How can a small helical protein grip a surface where greasy strand residues and exposed backbone lie among lysines and arginines? It has to cover the nonpolar atoms while finding partners for the polar and charged ones. That is the problem facing an 80-residue minibinder at this site on the DUF3052 domain-containing protein from Aquimarina.

Target sequence: MEASKIFKKLLVHKANRLLIYNAPDHYEAICHGISFDRQFTNAEKNVYDFIQIFAQKQEELEAVLPQIIPYATYDGLFWICYPKGTGNIKSNINRSTTWEAFSLINYKPVTQVAIDQTWTAMRGRPVDRVGK

Starting binder: GVENLTIDQLFDLIFEASDDNQSPPFEELFVIAMELKEKQKAGEPLSKKDISFLREAAAGYLSGNVSEAEIQAVIEEYRQ

Structure prediction before any mutation:
């Protein structure tokens, strides 16, 4: 996994305040060179212009999204990361259920990128920002 | 060409190509493709118009040099 390529795909360079939630150890290892929070509970509302949420269980994803969204800036970078169906991690999250999760917070998925052989990242935007 | 691809292969091609294309027309194309995938998951048959959209989008990506204008044209035809 090449960190610079992944960060370019995720548009990390456009972000000022990052939340990277529940990341696997190998992903955290490549994040050594960037500043980020792992938790949002001590942050101000409306502060993160980059949010990246790793999840393996749909119910946990859907539970955390409403808790995180108040800390997100409007139309900031918002990524849900889930295991690829072709990978080794068993998960009930896939492209379709991630779309459903975004719908809970009035977002639509607008792109997906591969993080590595195991994980996909899907970006959502507020429904009123799609195509703009 | 794309006429030899199954519907599932068309979806896979479109979703995998999004890695390289993140401007507004490509975002809208991605949204339409996701909506069509949900239609298929719900058991609703895809119309000729839906299939034509998937084929044209996939053909654009297979060319390797699809422009924003070409994608916008595919979207506009679909929305008519």
């Amino acid at each position: 996994m090449e960190a610079s390529k992944i960060f370019k795909k995720l548009l990390v360079h456009k972000a000022n305040r990052l939340l990277i939630y529940n990341a696997p150890d190998h992903y955290e290892a490549i994040c050594h060179g960037i500043s980020f929070d792992r938790q949002f509970t001590n942050a101000e509302k409306n502060v993160y212009d980059f949010i990246q949420i790793f999840a393996q269980k749909q119910e946990e994803l859907e539970a955390v999204l409403p808790q995180i969204i108040p800390y997100a800036t409007y139309d900031g970078l918002f990524w849900i990361c889930y295991p690829k169906g072709t990978g080794n991690i068993k998960s009930n999250i896939n492209r379709s259920t991630t779309w459903e999760a975004f719908s809970l917070i009035n977002y639509k998925p607008v792109t997906q990128v591969a993080i590595d052989q195991t994980w996909t990242a899907m970006r959502g935007r507020p429904v009123d920002r799609v195509g703009k | 060409g794309v006429e030899n691809l199954t519907i599932d292969q068309l979806f896979d091609l479109i979703f995998e190509a999004s890695d390289d294309n993140q401007s507004p027309p490509f975002e809208e194309l991605f949204v339409i493709a996701m909506e069509l995938k949900e239609k298929q998951k719900a058991g609703e048959p895809l119309s000729k118009k839906d299939i034509s959209f998937l084929r044209e989008a996939a053909a654009g990506y297979l060319s390797g040099n699809v422009s924003e204008a070409e994608i916008q044209a595919v979207i506009e035809e679909y929305r008519q």

All structures and changes in binding here are computed, not measured.

The binder's first helix meets the target strand at Thr111 to Ala114, while its second lies across target Pro109 and Val110 and reaches the helix bearing target Arg95, Ser96, Trp99 and Glu100. Every mutation is in the binder, and each mutant is compared with the parent sequence, meaning the best design so far.

## Mutant 1

Is predicted binding impaired by p.Glu27Asp? Yes, it is impaired.

Glu27, on helix 2, rests against target Val110 and forms salt bridges with target Arg123 and Arg125. Aspartate keeps the charge but is one methylene shorter. Reach may matter in these surroundings, though the mutant cannot be placed reliably enough to tell.

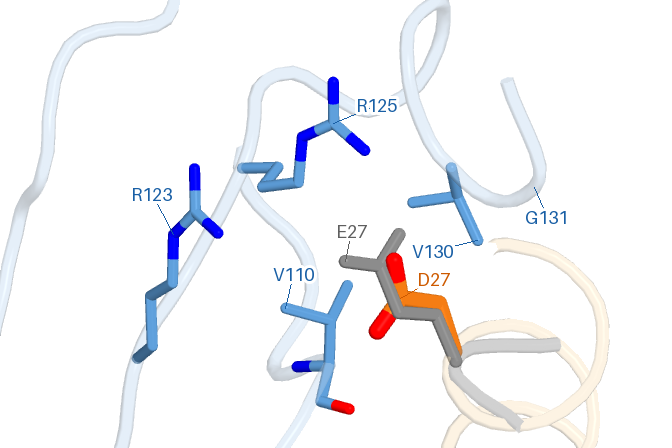
The p.Glu27Asp mutant is overlaid on the parent's pose, with the old side chain gray, the new one orange, and target residues including Val110, Arg123 and Arg125 blue. Only one of the repeated predictions is pictured each time, with dashes for its possible hydrogen bonds; the text counts only contacts that most of the models share.

## Mutant 2

Does p.Glu16Ser compromise modelled binding relative to the parent sequence? No, it roughly matches it.

Glu16, on helix 1, only grazes target Gln112, and serine makes no lasting contact, so there seems little to lose. The mutation is not kept.

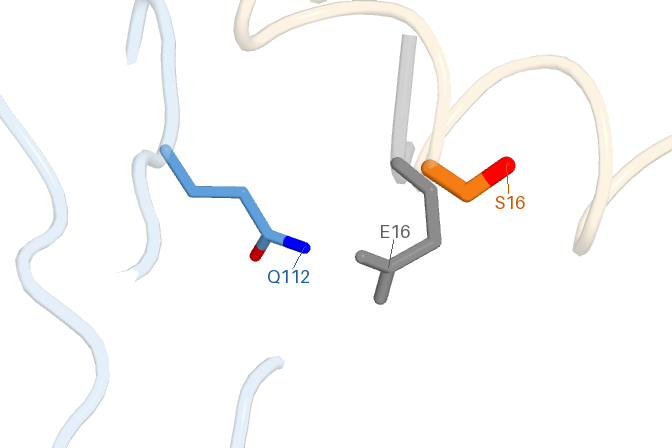
The p.Glu16Ser site is shown beside target Gln112.

## Mutant 3

Is p.Ser18Lys + p.Asp19Trp + p.Glu35Phe + p.Lys41Arg expected to keep, gain or lose binding? It is likely to lose binding.

In the parent, Ser18 and Asp19 hydrogen-bond to the target strand's backbone, while Asp19, Glu35 and Lys41 pair with target Lys9, Lys108 and Glu100, respectively. Aromatic rings cannot replace the two acids' salt bridges, a plausible cost, but no dependable complex emerges to show the new contacts.

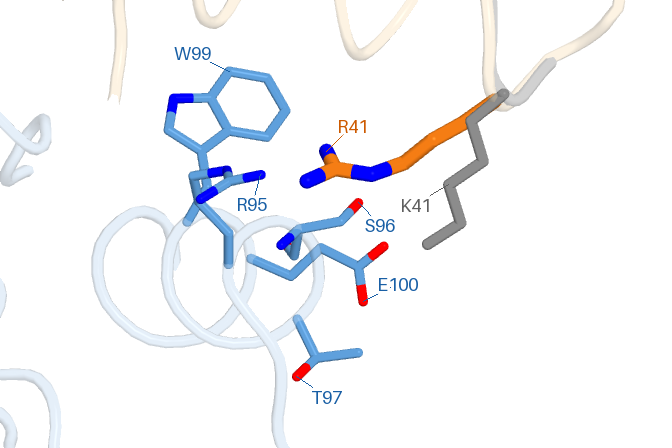
An overlay on the parent's pose shows p.Lys41Arg near target Ser96, Trp99 and Glu100.

## Mutant 4

What is the net effect of p.Asp19Asn + p.Pro24Ile + p.Phe30Met + p.Glu38Arg? A net loss in binding is predicted.

Phe30, on helix 2, spreads over target Pro109 through Gln112, and flexible methionine may cover that stretch less well. Asn19 also lacks the charge that pairs with target Lys9. The mutant's placement is uncertain, and none of the four mutations can be singled out.

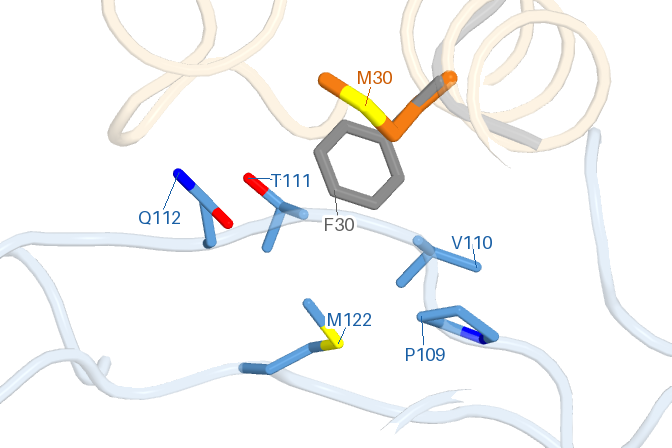
An overlay on the parent's pose shows p.Phe30Met with target Pro109 through Gln112 and Met122.

## Mutant 5

Does p.Asp19Thr + p.Phe30Asn + p.Glu38Asp + p.Lys41Arg leave binding intact? No, it is predicted to impair binding.

The charges at 38 and 41 survive, but the acid facing target Lys9 disappears and a small polar amide replaces the ring over target Pro109 and Val110. Either could hurt, though without a trustworthy bound structure this remains inference.

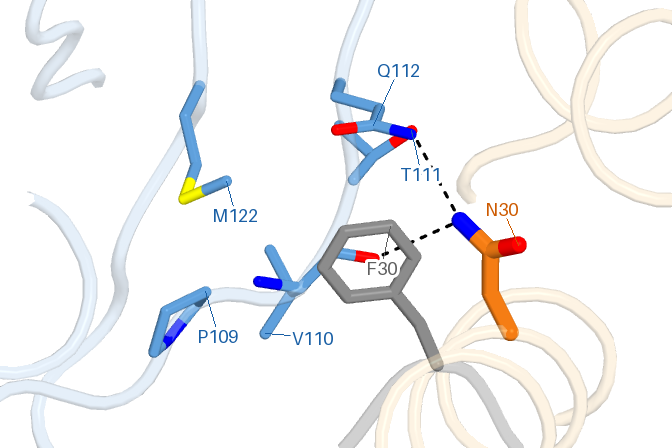
The p.Phe30Asn site appears with target Pro109 through Gln112 and Met122.

## Mutant 6

Is p.Asp12Glu + p.Val31Leu + p.Glu38Arg + p.Lys41Gln beneficial, detrimental or neutral? It is predicted to be detrimental.

Asp12 has no stable partner, but Val31 nestles against target Val110 and Val130, and Glu38 and Lys41 both hydrogen-bond to target Ser96. Leucine might crowd its neighbours, and Gln41 cannot keep the salt bridge to target Glu100. How this mutant would sit is unresolved.

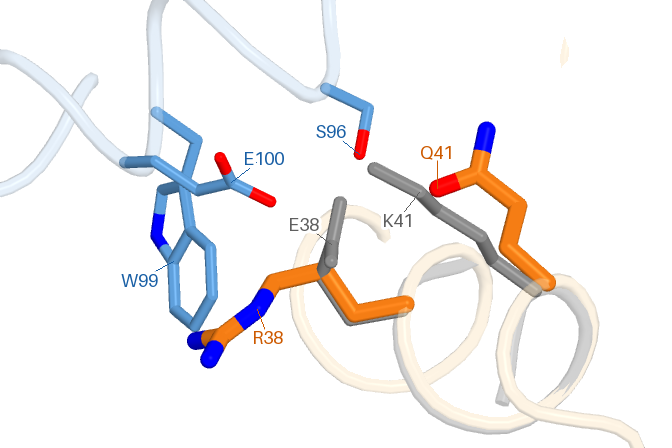
An overlay on the parent's pose shows p.Glu38Arg + p.Lys41Gln with target Ser96, Trp99 and Glu100.

## Mutant 7

Is binding impaired by p.Ser18Tyr? Yes, according to the prediction.

Ser18 lies close against the strand, hydrogen-bonding with target Thr111 and the backbone of target Gln112. Tyrosine carries its hydroxyl much farther out, on a ring that may not fit. No reliable arrangement is found to check this.

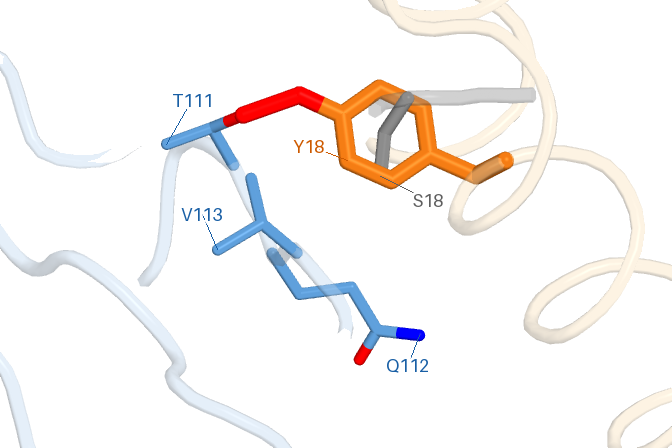
The p.Ser18Tyr site is drawn with target Thr111, Gln112 and Val113.

## Mutant 8

Does p.Asp12Ser + p.Phe15Leu + p.Pro24Leu + p.Glu28Leu compromise binding relative to the parent sequence? Yes, computed binding is weaker.

Asp12 and Glu28 hardly engage the target, whereas Phe15 leans on target Arg95 and Pro24 on target Gly131 and Lys132. Losing the aromatic face or the rigid proline could matter, but the mutant's own contacts cannot be established.

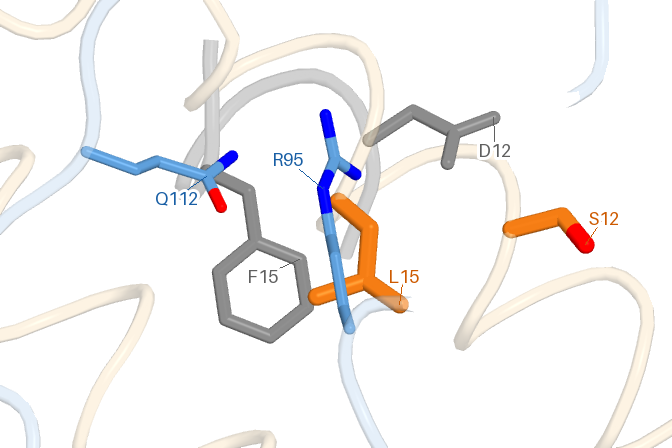
The p.Phe15Leu + p.Asp12Ser pair appears with target Arg95 and Gln112.

## Mutant 9

Should p.Phe15Met keep, gain or lose binding? It is expected to lose binding.

A flat ring suits the flat, charged end of an arginine such as target Arg95. Methionine is also nonpolar but offers no such face. Although the mutant finds no convincing position, the result suggests that hydrophobicity alone is insufficient here.

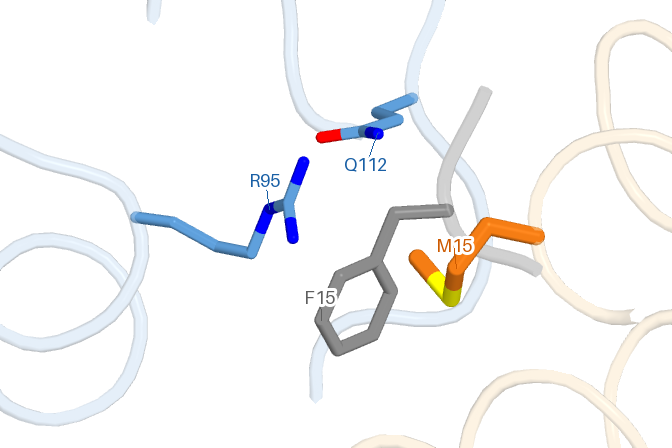
The p.Phe15Met site is shown with target Arg95 and Gln112.

## Mutant 10

What is the net effect of p.Lys37Tyr? A large gain in binding is predicted.

Lys37, on helix 2, has no lasting target contact, whereas tyrosine settles against target Arg95 and Ser96. The ring probably helps by adding contact surface while removing a positive charge near the arginine. This mutant becomes the parent sequence.

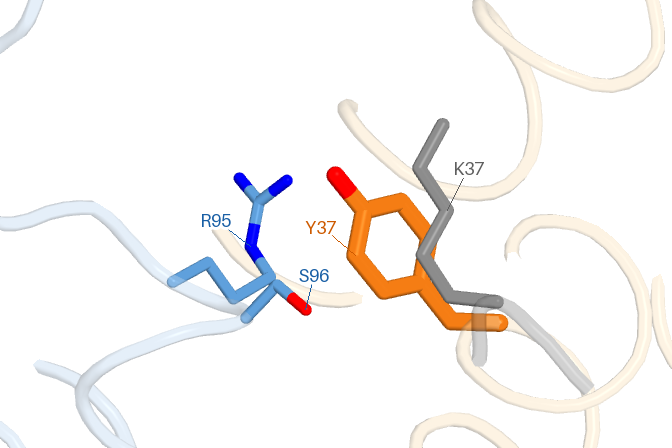
The p.Lys37Tyr site is shown with target Arg95 and Ser96.

## Mutant 11

Does p.Asp19Glu leave modelled binding intact? Yes, and it improves it.

Glutamate retains aspartate's salt bridge to target Lys9, packing against target Lys9 and Val113, and hydrogen bond to the backbone of target Ala114. It adds a backbone-to-backbone bond with target Gln112, perhaps because the longer side chain lets the main chain settle. Elsewhere, Ser18 gains packing against target Thr111, Tyr37 hydrogen-bonds to target Arg95, and Val31 trades target Val110 for Lys108. The mutation joins Tyr37 in the parent sequence.

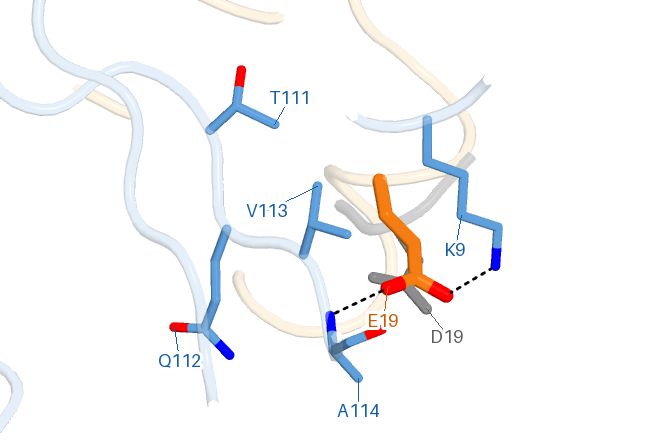
The p.Asp19Glu site appears with target Lys9 and Thr111 through Ala114.

## Mutant 12

Which label fits p.Glu38Arg: beneficial, detrimental or neutral? Strongly detrimental, by prediction.

Arginine might seem a natural partner for nearby target Glu100, but no salt bridge forms. It stays against target Trp99 and forfeits glutamate's hydrogen bond and packing with target Ser96. Ser18 also loses its hold on the strand, and these losses apparently outweigh gains such as a salt bridge from binder Asp20 to target Lys9.

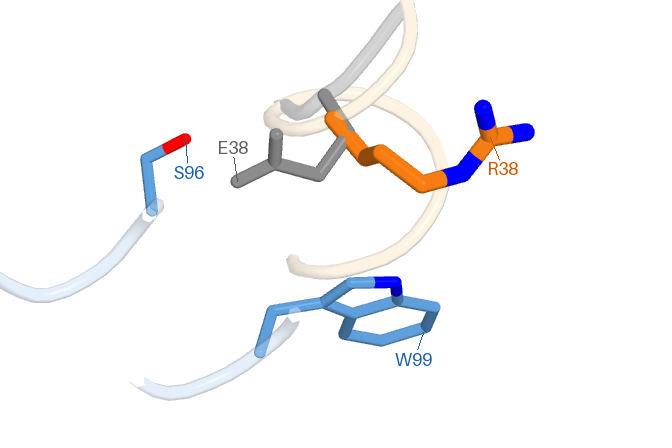
The p.Glu38Arg site is drawn with target Ser96 and Trp99.

## Mutant 13

Is predicted binding impaired by p.Asp12Glu + p.Phe15Leu + p.Ser18Gln + p.Glu27Gln? Yes, severely.

Gln18 preserves serine's contacts, and position 12 gives up only a marginal one. However, Leu15 merely brushes target Arg95, and Gln27 replaces salt bridges to target Arg123 and Arg125 with a hydrogen bond to the latter. Weaker engagement of these arginines is a plausible cause, though the blame cannot be divided.

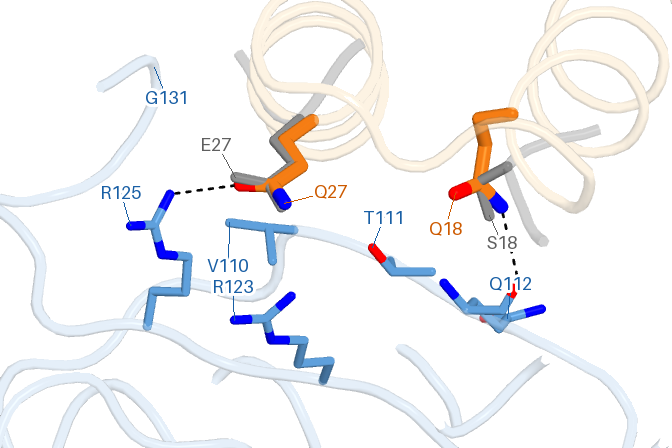
The p.Glu27Gln + p.Ser18Gln pair appears with target Val110 through Gln112, Arg123 and Arg125.

## Mutant 14

Does p.Glu27Gln alone compromise binding relative to the parent sequence? Yes, it compromises modelled binding.

Glutamine has glutamate's length without its charge. The salt bridges vanish, and it only skims target Val110 and Thr111. Contacts around helix 1 shift too, with binder Asp20 engaging the strand as Ser18 lets go. The negative charge at 27 therefore appears to help position the binder.

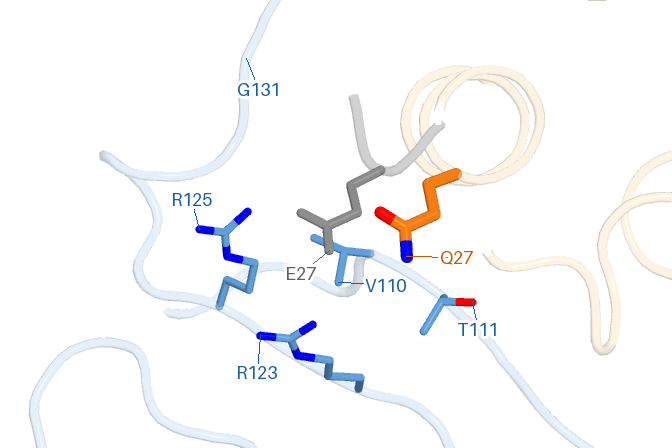
The p.Glu27Gln site is shown with target Val110, Thr111, Arg123 and Arg125.

## Mutant 15

Is p.Glu77Leu expected to keep, gain or lose binding? A large loss is expected.

Neither residue at this helix 4 position makes steady contact with the target. Elsewhere, Glu19 loses its backbone bond to target Gln112 and Val31 leaves target Lys108, while Ser18 and Glu27 gain contacts. These distant shifts do not explain why the mutation costs so much.

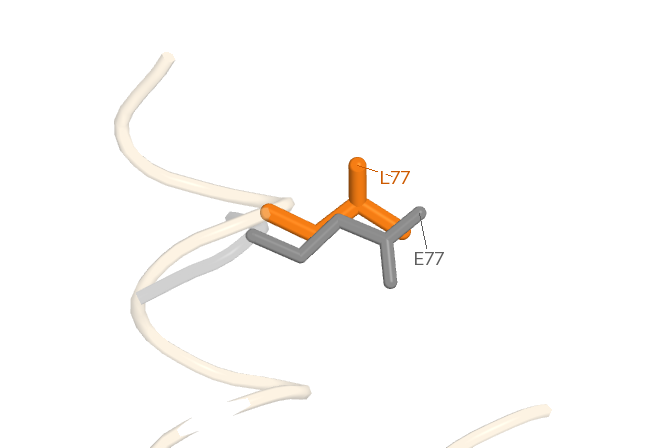
The p.Glu77Leu site is shown with no target residue close enough to draw.

## Mutant 16

What is the net effect of p.Asp12Leu + p.Glu28Gln + p.Phe30Ala + p.Val31Phe? A large loss in binding is computed.

Asp12 and Glu28 are peripheral, but alanine removes the ring covering target Pro109 through Gln112, and Phe31 adds bulk where valine meets target Lys108 and Val130. A cavity beside a clash is conceivable, although no credible complex is available to confirm it.

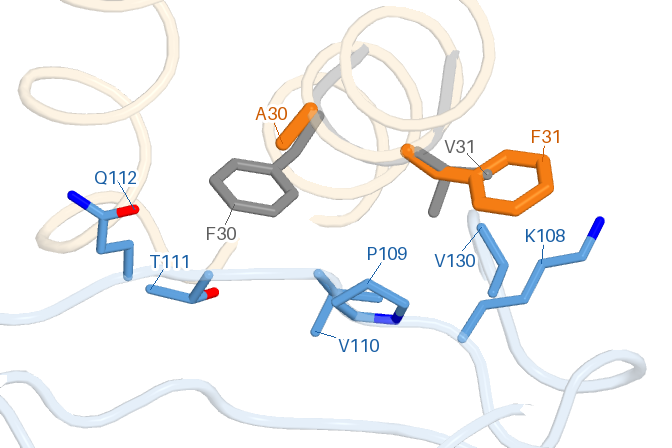
An overlay on the parent's pose shows p.Val31Phe + p.Phe30Ala with target Lys108 through Gln112 and Val130.

## Mutant 17

Does p.Glu27Asp + p.Glu38Arg + p.Lys41Asp + p.Glu44Lys leave binding intact? Yes, and it is predicted to improve it.

Asp27 gives up target Arg123 but keeps target Arg125 and Val110, adds packing against target Val130 and Gly131, and hydrogen-bonds to that glycine's backbone. Arg38 lies against target Ser96 and Trp99, bonds to the serine's backbone and forms a salt bridge with target Glu100. Asp41 hydrogen-bonds to target Ser96, which Lys41 scarcely reaches in this parent. Lys44, in a loop, has no steady partner. Phe30 and Met34 also gain target Met122, while Glu35 loses its salt bridge to target Lys108.

Alone, p.Glu27Asp weakens predicted binding in the starting design, as p.Glu38Arg does in this parent. Perhaps an acid at 41, one helical turn away, accommodates Arg38 better than lysine does, but no mutant isolates that effect. All four mutations are kept.

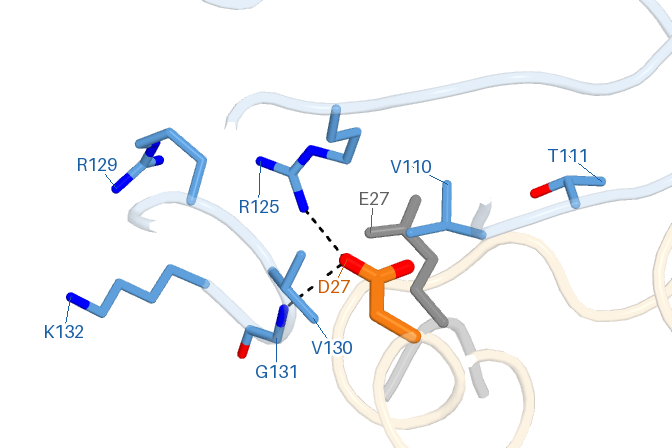
The p.Glu27Asp site appears with target Val110, Arg125, Val130 and Gly131.

## What the target wants

The best design is p.Asp19Glu + p.Glu27Asp + p.Lys37Tyr + p.Glu38Arg + p.Lys41Asp + p.Glu44Lys, with a confidently modelled interface and far better predicted binding than the start.

Final binder: GVENLTIDQLFDLIFEASEDNQSPPFDELFVIAMELYRKQDAGKPLSKKDISFLREAAAGYLSGNVSEAEIQAVIEEYRQ

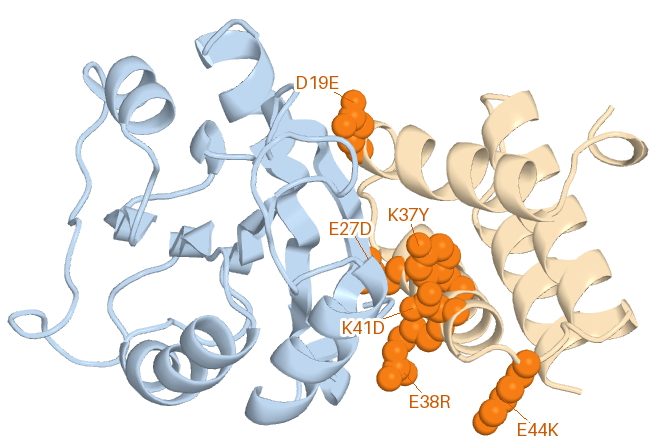
The final complex shows the target in pale blue and the binder in pale orange, with side chains that differ from the start as orange spheres.

Along the target strand, the predictions favor a small hydrogen-bonding serine at binder position 18 and glutamate at 19, reaching both target Lys9 and the backbone. Binder Phe30, Val31 and Met34 supply the nonpolar centre, though none is tested alone. Around target Arg95, aromatic side chains are preferred at 15 and 37, with Tyr37 giving the largest predicted gain.

The predictions also favor an acid at 27 facing target Arg125, its best length depending on the rest of the binder. Arg38 and Asp41 suit the patch around target Ser96 and Glu100, but are supported only as part of their four-mutation set.

They disfavor a bulky ring at 18, a neutral amide at 27, loss of the ring at 15, combinations that replace Phe30, and Arg38 introduced alone. Even a position away from the interface, such as binder Glu77, cannot be assumed free to change.